# A nanobody against the tRNA-binding domain of methionine–tRNA ligase

The starting design was a nanobody that laid its three CDR loops and part of its framework against the tRNA-binding domain of methionine–tRNA ligase from Parabacteroides distasonis. All structures and binding effects described here were computed, not measured.

Target sequence: DFMKLDIRVGTVLECVKVPKADKLLQFRIDDGLEKRTIVSGIAQHYKPEELVGKQVCFIANLAPRKLKGIVSEGMILSAENFDGKLAVITPEKEVKPGSEVK

Starting nanobody: QVQLVESGGGLVQAGGSLRLSCAASGYTSSVIAIGWFRQAPGKEREGVAAMILSDDYPLYADSVKGRFTISRDKGKNTVYLQMDSLKPEDTATYYCAALNLLLGKSDFTQWGQGTQVTVSS

In silico complex, binder last:
């Protein structure tokens, strides 16, 4: 049930900094069905231009939540070591948006 | 590989509290979530709570919402489960588990040994 995370690949269509929120990036993601908005706290690790056009792994089945007035419809996955270094998780080869991570 | 060690279980009266700890060691950088599961005798293991580590984002089973809180201490590589307002039906062996994408899976595949929680009426 809730422990069955639906992890998919999506393509970053747009990425911008969230005004007055130094740590947040707002993403528009092609999820294979529609475009969804995800807000992620990785702005201190990435500039928006690095991410547009990349594919990322994201959790598709989280309840939406509001962050700085923006409804976030998922969570972009990253690898983080315990000293705070962070990298988004991306497929090694391009796949169709919406592809399941198994 | 990541190693997970649970601690903090014990016997407590209904309405009481316990805090469980899950200490993680080894190669933790590819772990994207730590979950707590429980299994009572004769029942299937069920998920209780999880934390998605990139945002410290908590998830809870409906049966524990408002009573249990998951948190972590990055400096100690430890995830905690604070269990308040305990009920006899919370009695179970509690396991922590890791979702580790290096293993090519989107399910929890690495498990601790478990710690017993017994709630008396």
């Amino acid at each position: 049930d809730f422990m069955k995370l639906d992890i998919r690949v999506g393509t970053v269509l747009e990425c911008v900094k969230v005004p007055k929120a130094d740590k947040l990036l707002q993403f528009r993601i092609d999820d294979g069905l529609e475009k969804r908005t995800i807000v992620s706290g990785i702005a201190q690790h990435y500039k928006p231009e690095e991410l547009v056009g990349k594919q990322v792994c994201f959790i598709a089945n989280l309840a939406p939540r509001k962050l700085k007035g923006i409804v976030s419809e998922g969570m972009i996955l990253s690898a983080e070591n315990f000293d705070g270094k962070l990298a988004v998780i991306t497929p090694e080869k391009e796949v169709k948006p919406g592809s399941e991570v198994k | 590989q990541v190693q997970l060690v649970e601690s903090g279980g014990g016997l407590v009266q209904a309405g009481g509290s316990l805090r469980l700890s899950c200490a993680a060691s080894g190669y933790t950088s590819s772990v994207i979530a730590i979950g707590w599961f429980r299994q009572a005798p004769g029942k299937e293991r069920e998920g209780v709570a999880a934390m998605i580590l990139s945002d410290d984002y908590p998830l809870y089973a409906d049966s524990v919402k408002g009573r249990f809180t998951i948190s972590r201490d990055k400096g100690k590589n430890t995830v905690y489960l604070q269990m308040d307002s305990l009920k006899p039906e919370d009695t179970a062996t509690y396991y922590c588990a890791a979702l580790n994408l290096l293993l090519g899976k989107s399910d929890f595949t690495q498990w601790g040994q478990g710690t017993q929680v017994t709630v008396s009426s």

Numbering runs sequentially along each chain rather than following an antibody scheme.

In CDR2, I52 rested against target I59, L62 and M75, while D55 formed a salt bridge with target R65 and Y57 lay alongside. In CDR3, L99, L101 and S106 met target L5, I89 and I7, respectively. The binder's F37, A50 and F108 gathered around target M3, and CDR1 and nearby framework residues reached target E80 and F82.

## The three loops

Round 1 changed Y to W at position 57 and G to E at position 104, and predicted binding was essentially unchanged. The tryptophan kept the tyrosine's contacts with target R65 and M75 but not L62, so the larger ring covered nothing new. E104, like the glycine, only grazed target K102. Neither mutation was kept.

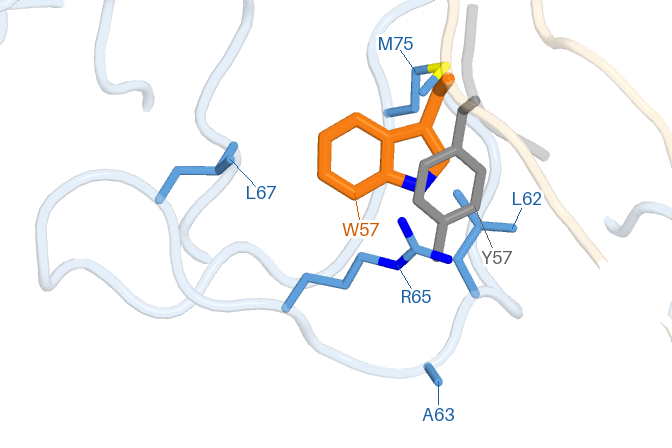
Y to W at position 57, with the old side chain in gray, the new one in orange and target L62, A63, R65, L67 and M75 in blue. Here and below, any dashes link polar atoms that lie close in one sampled model; only those that persist from model to model count as bonds in the text.

Round 2 paired S to M at position 29 with S to I at position 106, and scored about level with the start. Both sites traded a hydrogen bond for packing. Position 29 left the backbone of target E80 to lean on N81, while position 106 stayed against target I7 and now packed against V101 instead of bonding to its backbone. The trades may have cancelled out, and the starting design stood.

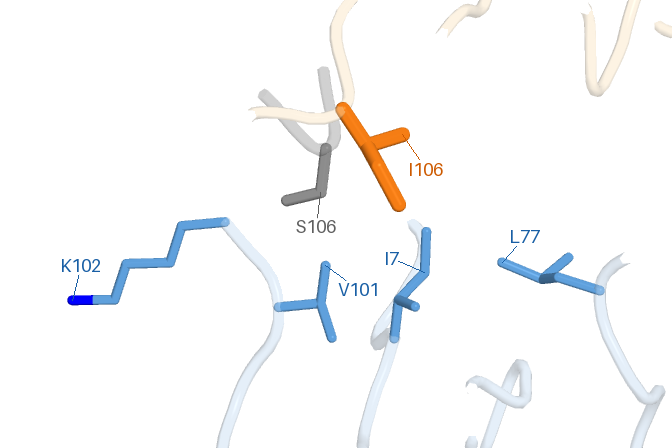
S to I at position 106, beside target I7, L77, V101 and K102.

Round 3 tried S to I at position 54 and L to P at position 99. The predicted effect was negative. S54 had skimmed the surface around target M75, and L99 had rested on target L5. The mutant could not be placed reliably, so its contacts are unknown. Proline restricts the backbone and may have distorted CDR3, but either mutation could be responsible.

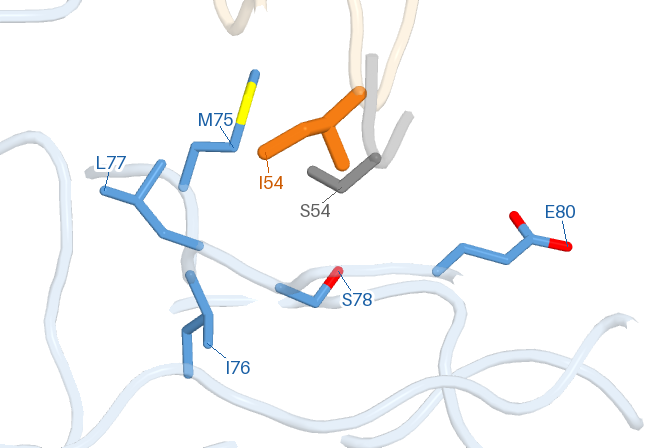
S to I at position 54, with target M75, I76, L77, S78 and E80.

Round 4 combined S to M at position 54 with S to G at position 106, and was predicted to strengthen binding. The long, flexible methionine reached target M75 and L77, a hydrophobic patch that serine was poorly suited to cover. Position 106 gave up target I7 and V101 for a hydrogen bond between its own backbone and that of target L5. Nearby, binder D107 gained a salt bridge with target K4, and binder L101 took over the contact with target I7.

The hydrogen bond and one salt bridge to target E80 disappeared, as did a contact with target F82, suggesting that this edge could be traded away. The mutations shared the credit and became part of the best design so far.

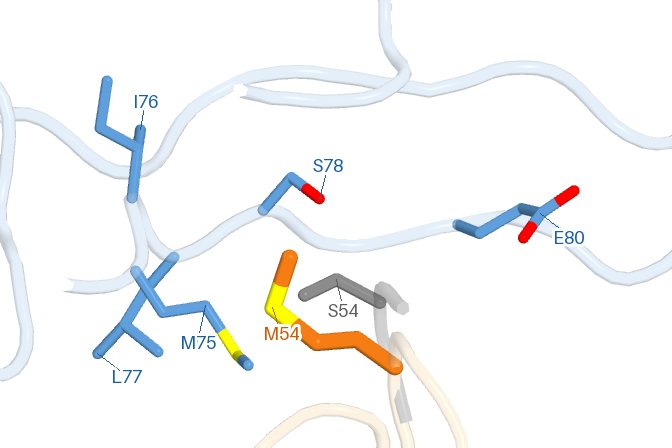
S to M at position 54, among target M75, I76, L77, S78 and E80.

## CDR3 and the two ends of the target chain

Round 5 changed L to G at position 99 and G to M at position 106, and scored below the best design so far. Without its side chain, position 99 lost its hold on target L5. M106 lay against target M3 and L5, but the backbone hydrogen bond was gone, along with the salt bridge from binder D107 to target K4. The new packing apparently did not cover those losses.

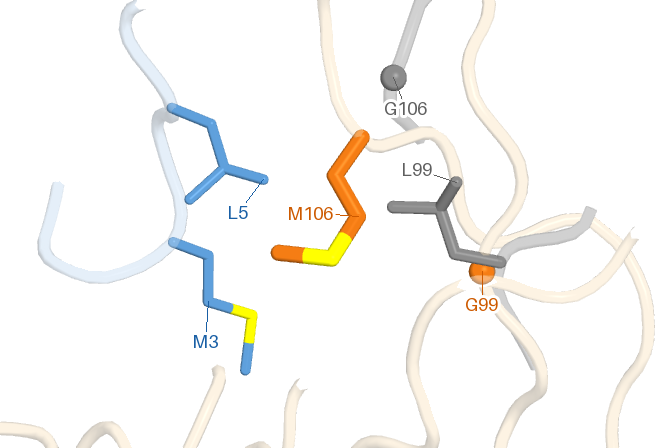
G to M at position 106 and L to G at position 99 near target M3 and L5, with the old binder overlaid on the new pose.

Round 6 made one mutation, G to Y at position 106, which was computed to be unfavorable. The ring found target I7, V101 and K102, but the bond to target L5 again vanished, and binder L101 came off target I7. Touching more of the target seemed to be worth less than the close backbone approach that glycine allowed.

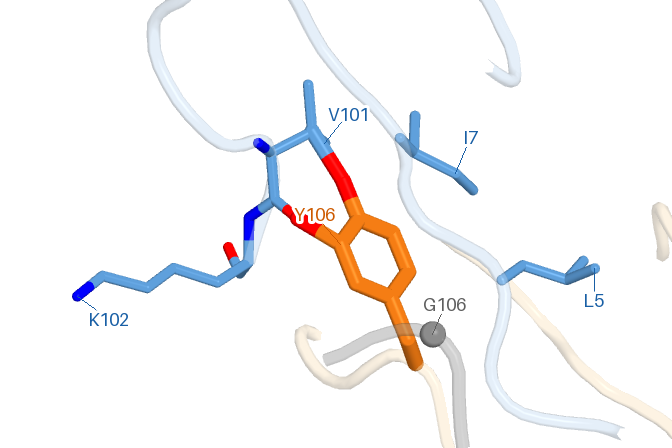
G to Y at position 106, with target L5, I7, V101 and K102.

Round 7 changed K to G at position 105, and the predicted effect was positive. The lysine had made a backbone hydrogen bond to target K4 and lain against target K102, whereas glycine only brushed target I7, V101 and K102. Binder L101, however, gained target L77 and I89, even as binder A50 and F108 eased away from target M3. Removing a positive charge near two target lysines may have helped, as may a more flexible loop. G105 was carried forward.

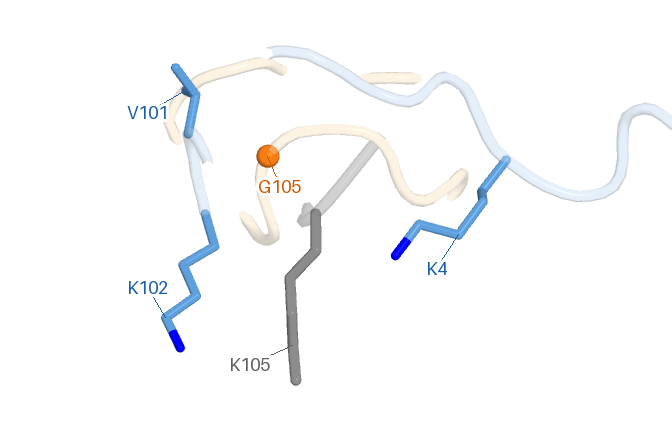
K to G at position 105, near target K4, V101 and K102.

Round 8, G to Y at position 104, was predicted to weaken binding. Glycine had been just within reach of target K102, while tyrosine found no lasting partner. Binder L101 also lost target L77, hinting that the ring disturbed the loop and offered nothing in return.

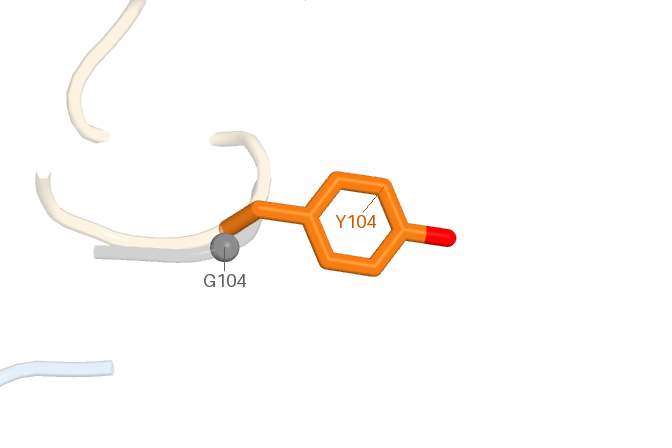
G to Y at position 104, with no target residue near enough to draw.

Round 9 changed G to L at position 106 and scored far below the best design so far. Leucine took target I7, binder L101 lost it, and the backbone bond to target L5 broke. As with tyrosine here, the side chain appeared to compete with binder L101. Packing returned around target M3, but binder I32 and L59 lost contacts.

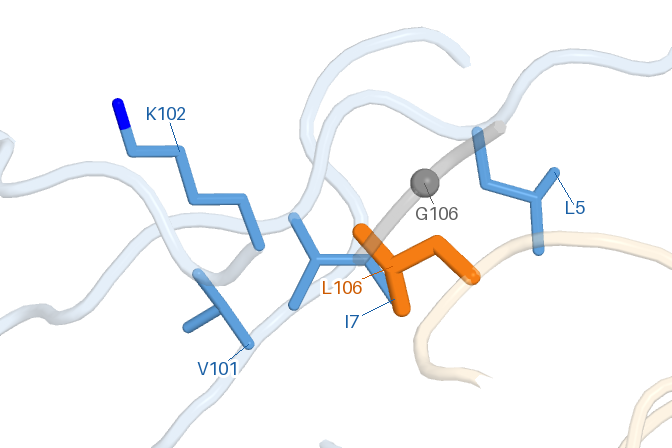
G to L at position 106, beside target L5, I7, V101 and K102.

Round 10 tried G to W at position 104, which was computed to be strongly unfavorable. The faint contact with target K102 gave way to no stable contact at all, and binder L101 lost target I7, L77 and V101. Glutamate had been tolerated here in an earlier background, so the trouble may be aromatic bulk rather than a strict need for glycine.

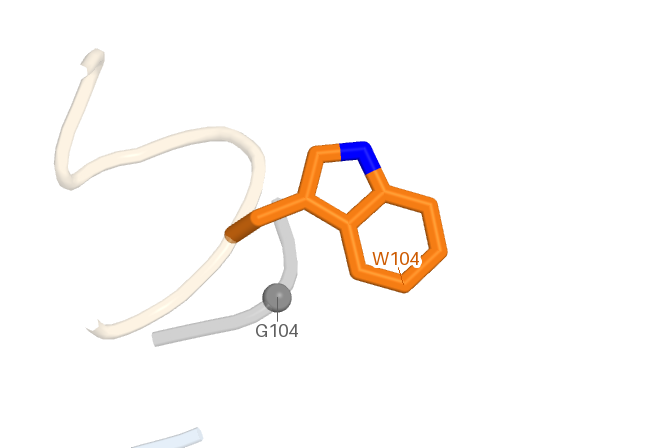
G to W at position 104, with no target residue in drawing range.

## CDR2 and CDR3 across the hydrophobic face

Round 11 combined M to S at position 54 with Y to R at position 57, and was predicted to weaken binding greatly. Serine lost the methionine's packing and only skimmed target M75. Arginine covered target L62, R65 and M75 as tyrosine had, and added a hydrogen bond to the backbone of target A63, but it put a positive charge beside target R65. Lost packing and repulsion were both plausible causes.

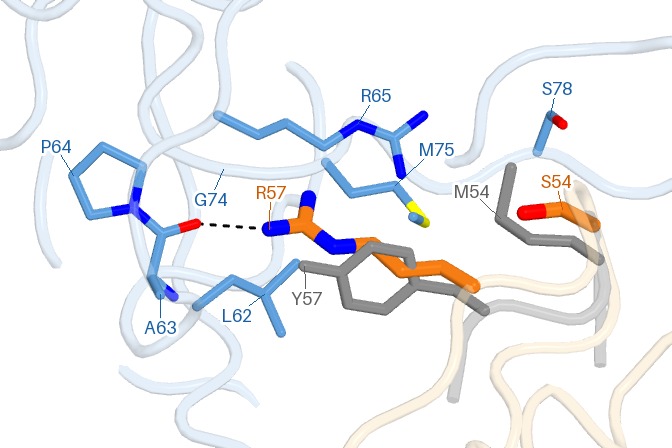
Y to R at position 57 and M to S at position 54, with target residues including L62, A63, R65 and M75.

Round 12 paired M to S at position 54 with G to A at position 105. The predicted effect was strongly negative. Position 54 again lost its grip on target M75 and L77. Alanine settled against target V101 and K102, while binder L101 lost target I7 and V101. Two large drops sharing one reversion pointed to the methionine's importance, though neither isolated it.

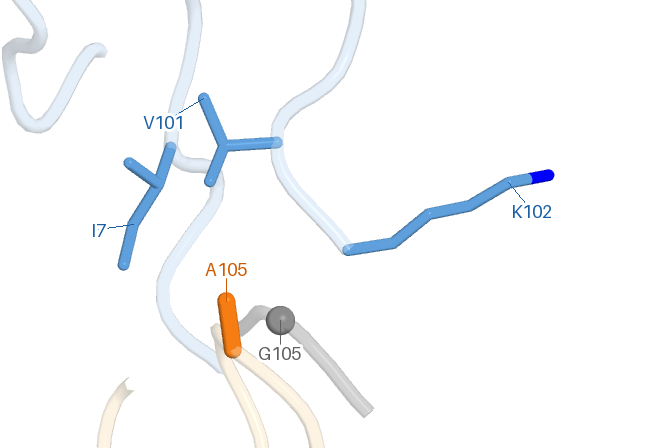
G to A at position 105, next to target I7, V101 and K102.

Round 13 changed G to S at position 106 and F to I at position 108, and scored far below the best design so far. Neither new residue held a steady contact. The backbone bond to target L5 was lost, and binder L101 left target I7, L77 and V101. Because F108 had only grazed target F2 and M3, the serine is the likelier cause, but the two were not separated.

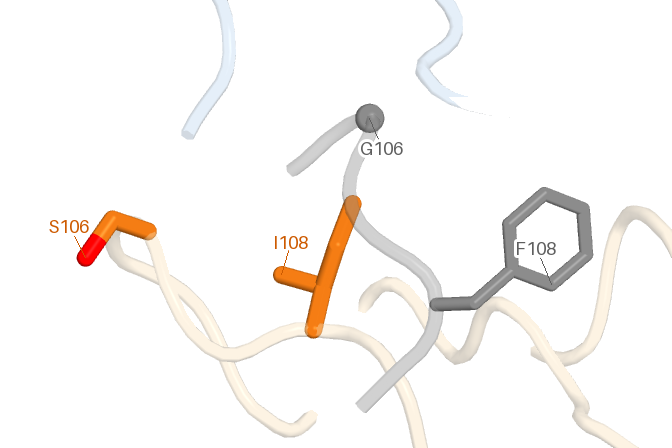
G to S at position 106 and F to I at position 108, with the old binder overlaid on the new pose and no target residue close enough to show.

Round 14 brought A to M at position 50 and D to E at position 55, a pair computed to be favorable. Alanine had by then been touching target F2, and the longer methionine reached target M3 and L5 instead. Glutamate preserved the aspartate's salt bridge with target R65 and its contact with M75. Binder I52 gained target L5 and binder F108 regained target M3, although binder L59 left target L62. Fuller hydrophobic packing is a reasonable explanation, but the longer acid may also have contributed. Both mutations were kept.

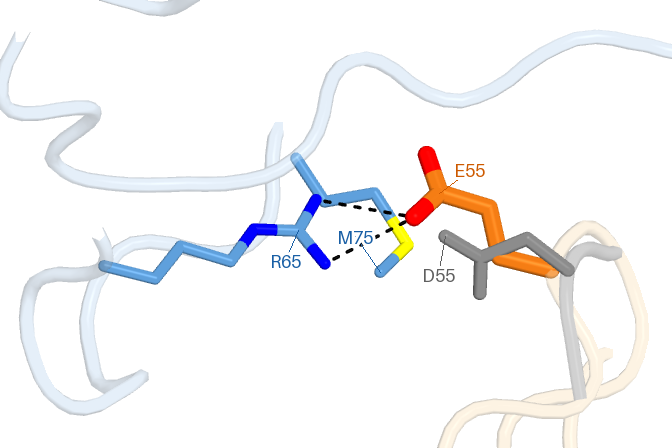
D to E at position 55, beside target R65 and M75.

Round 15 changed D to W at position 107 and F to R at position 108, and was predicted to weaken binding sharply. Tryptophan made a hydrogen bond to the backbone of target V101 but gave up the salt bridge with target K4. Arginine, a poor match for a nonpolar patch, lost the phenylalanine's contact with target M3. Binder I52 and L101 lost packing too.

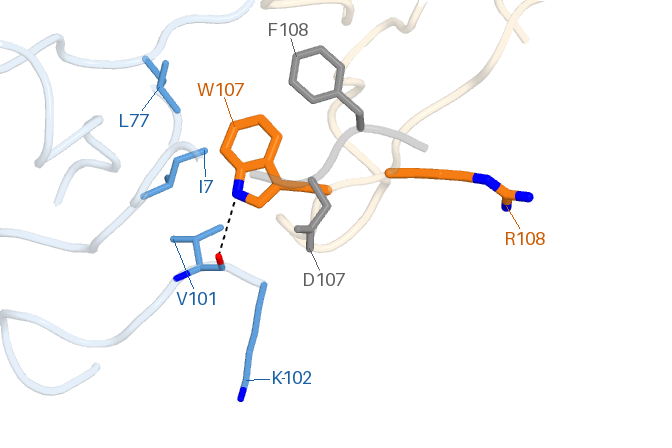
D to W at position 107 and F to R at position 108, with target I7, L77, V101 and K102 and the old binder overlaid on the new pose.

Round 16 combined G to S at position 35 with G to R at position 105, and scored below the best design so far. Position 35 lost its faint touch on target M3, and arginine only brushed target K102. Binder I32 and L101 both left target L77, and the latter also left target I7. This fitted the idea that a long, positive side chain sits poorly at 105, though the serine may have played a part.

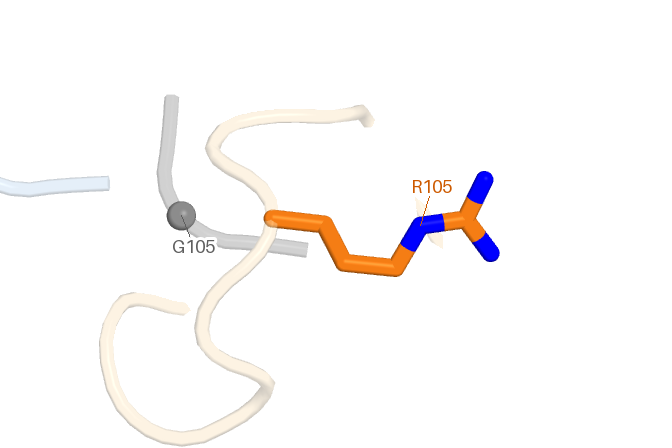
G to R at position 105, with the old binder overlaid on the new pose and no target residue near enough to draw.

Round 17 changed I to F at position 52, and the predicted effect was strongly negative. Phenylalanine touched the same target residues as isoleucine (L5, I59, L62 and M75), and binder M50 even gained target F2. The contacts do not explain the drop. Perhaps the flat, larger ring fitted the site less well.

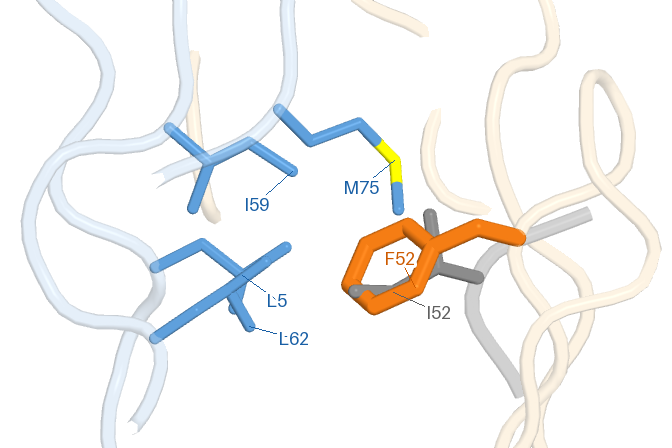
I to F at position 52, among target L5, I59, L62 and M75.

## The whole interface

The best design overall came from round 14. It carried A to M at position 50, S to M at position 54, D to E at position 55, K to G at position 105 and S to G at position 106. It scored far above the start, and its interface was predicted with confidence.

Final nanobody: QVQLVESGGGLVQAGGSLRLSCAASGYTSSVIAIGWFRQAPGKEREGVAMMILMEDYPLYADSVKGRFTISRDKGKNTVYLQMDSLKPEDTATYYCAALNLLLGGGDFTQWGQGTQVTVSS

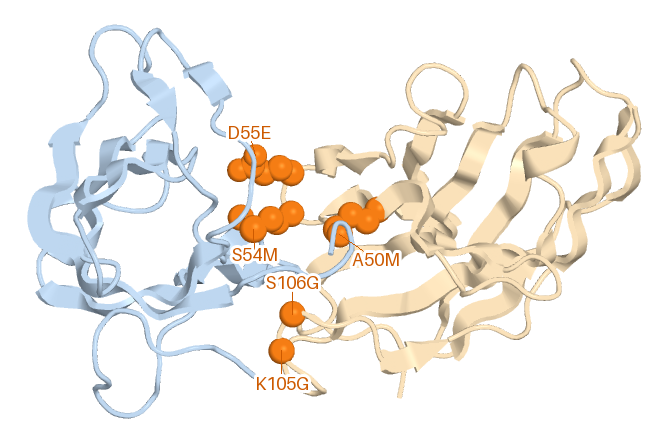
The final complex, with the target in pale blue, the binder in pale orange and the side chains that differ from the start as orange spheres.

The predictions favor a binder that covers this target's hydrophobic face with well-fitted nonpolar side chains. In CDR2, that means methionine at 50 against target M3 and L5, isoleucine at 52 against target L5, I59, L62 and M75, and methionine at 54 against target M75, I76 and L77. In CDR3, leucine at 99 covers target L5, and leucine at 101 spans target I7, L77, I89 and V101. Aromatic rings at 37 and 108 flank target M3, and acids at 55 and 107 pair with target R65 and K4. Several of these preferences rest on paired mutations or on contacts alone.

The predictions also favor glycine at 105 and 106, which seems to let CDR3 bond to the backbone of target L5 and leave room for the binder's L101. They argue against bulk at 106, aromatic rings at 52 or 104 and, less certainly, positive charge at 57, 105 or 108. In CDR3 especially, a new side chain is best judged by what it costs its neighbors as well as by what it touches.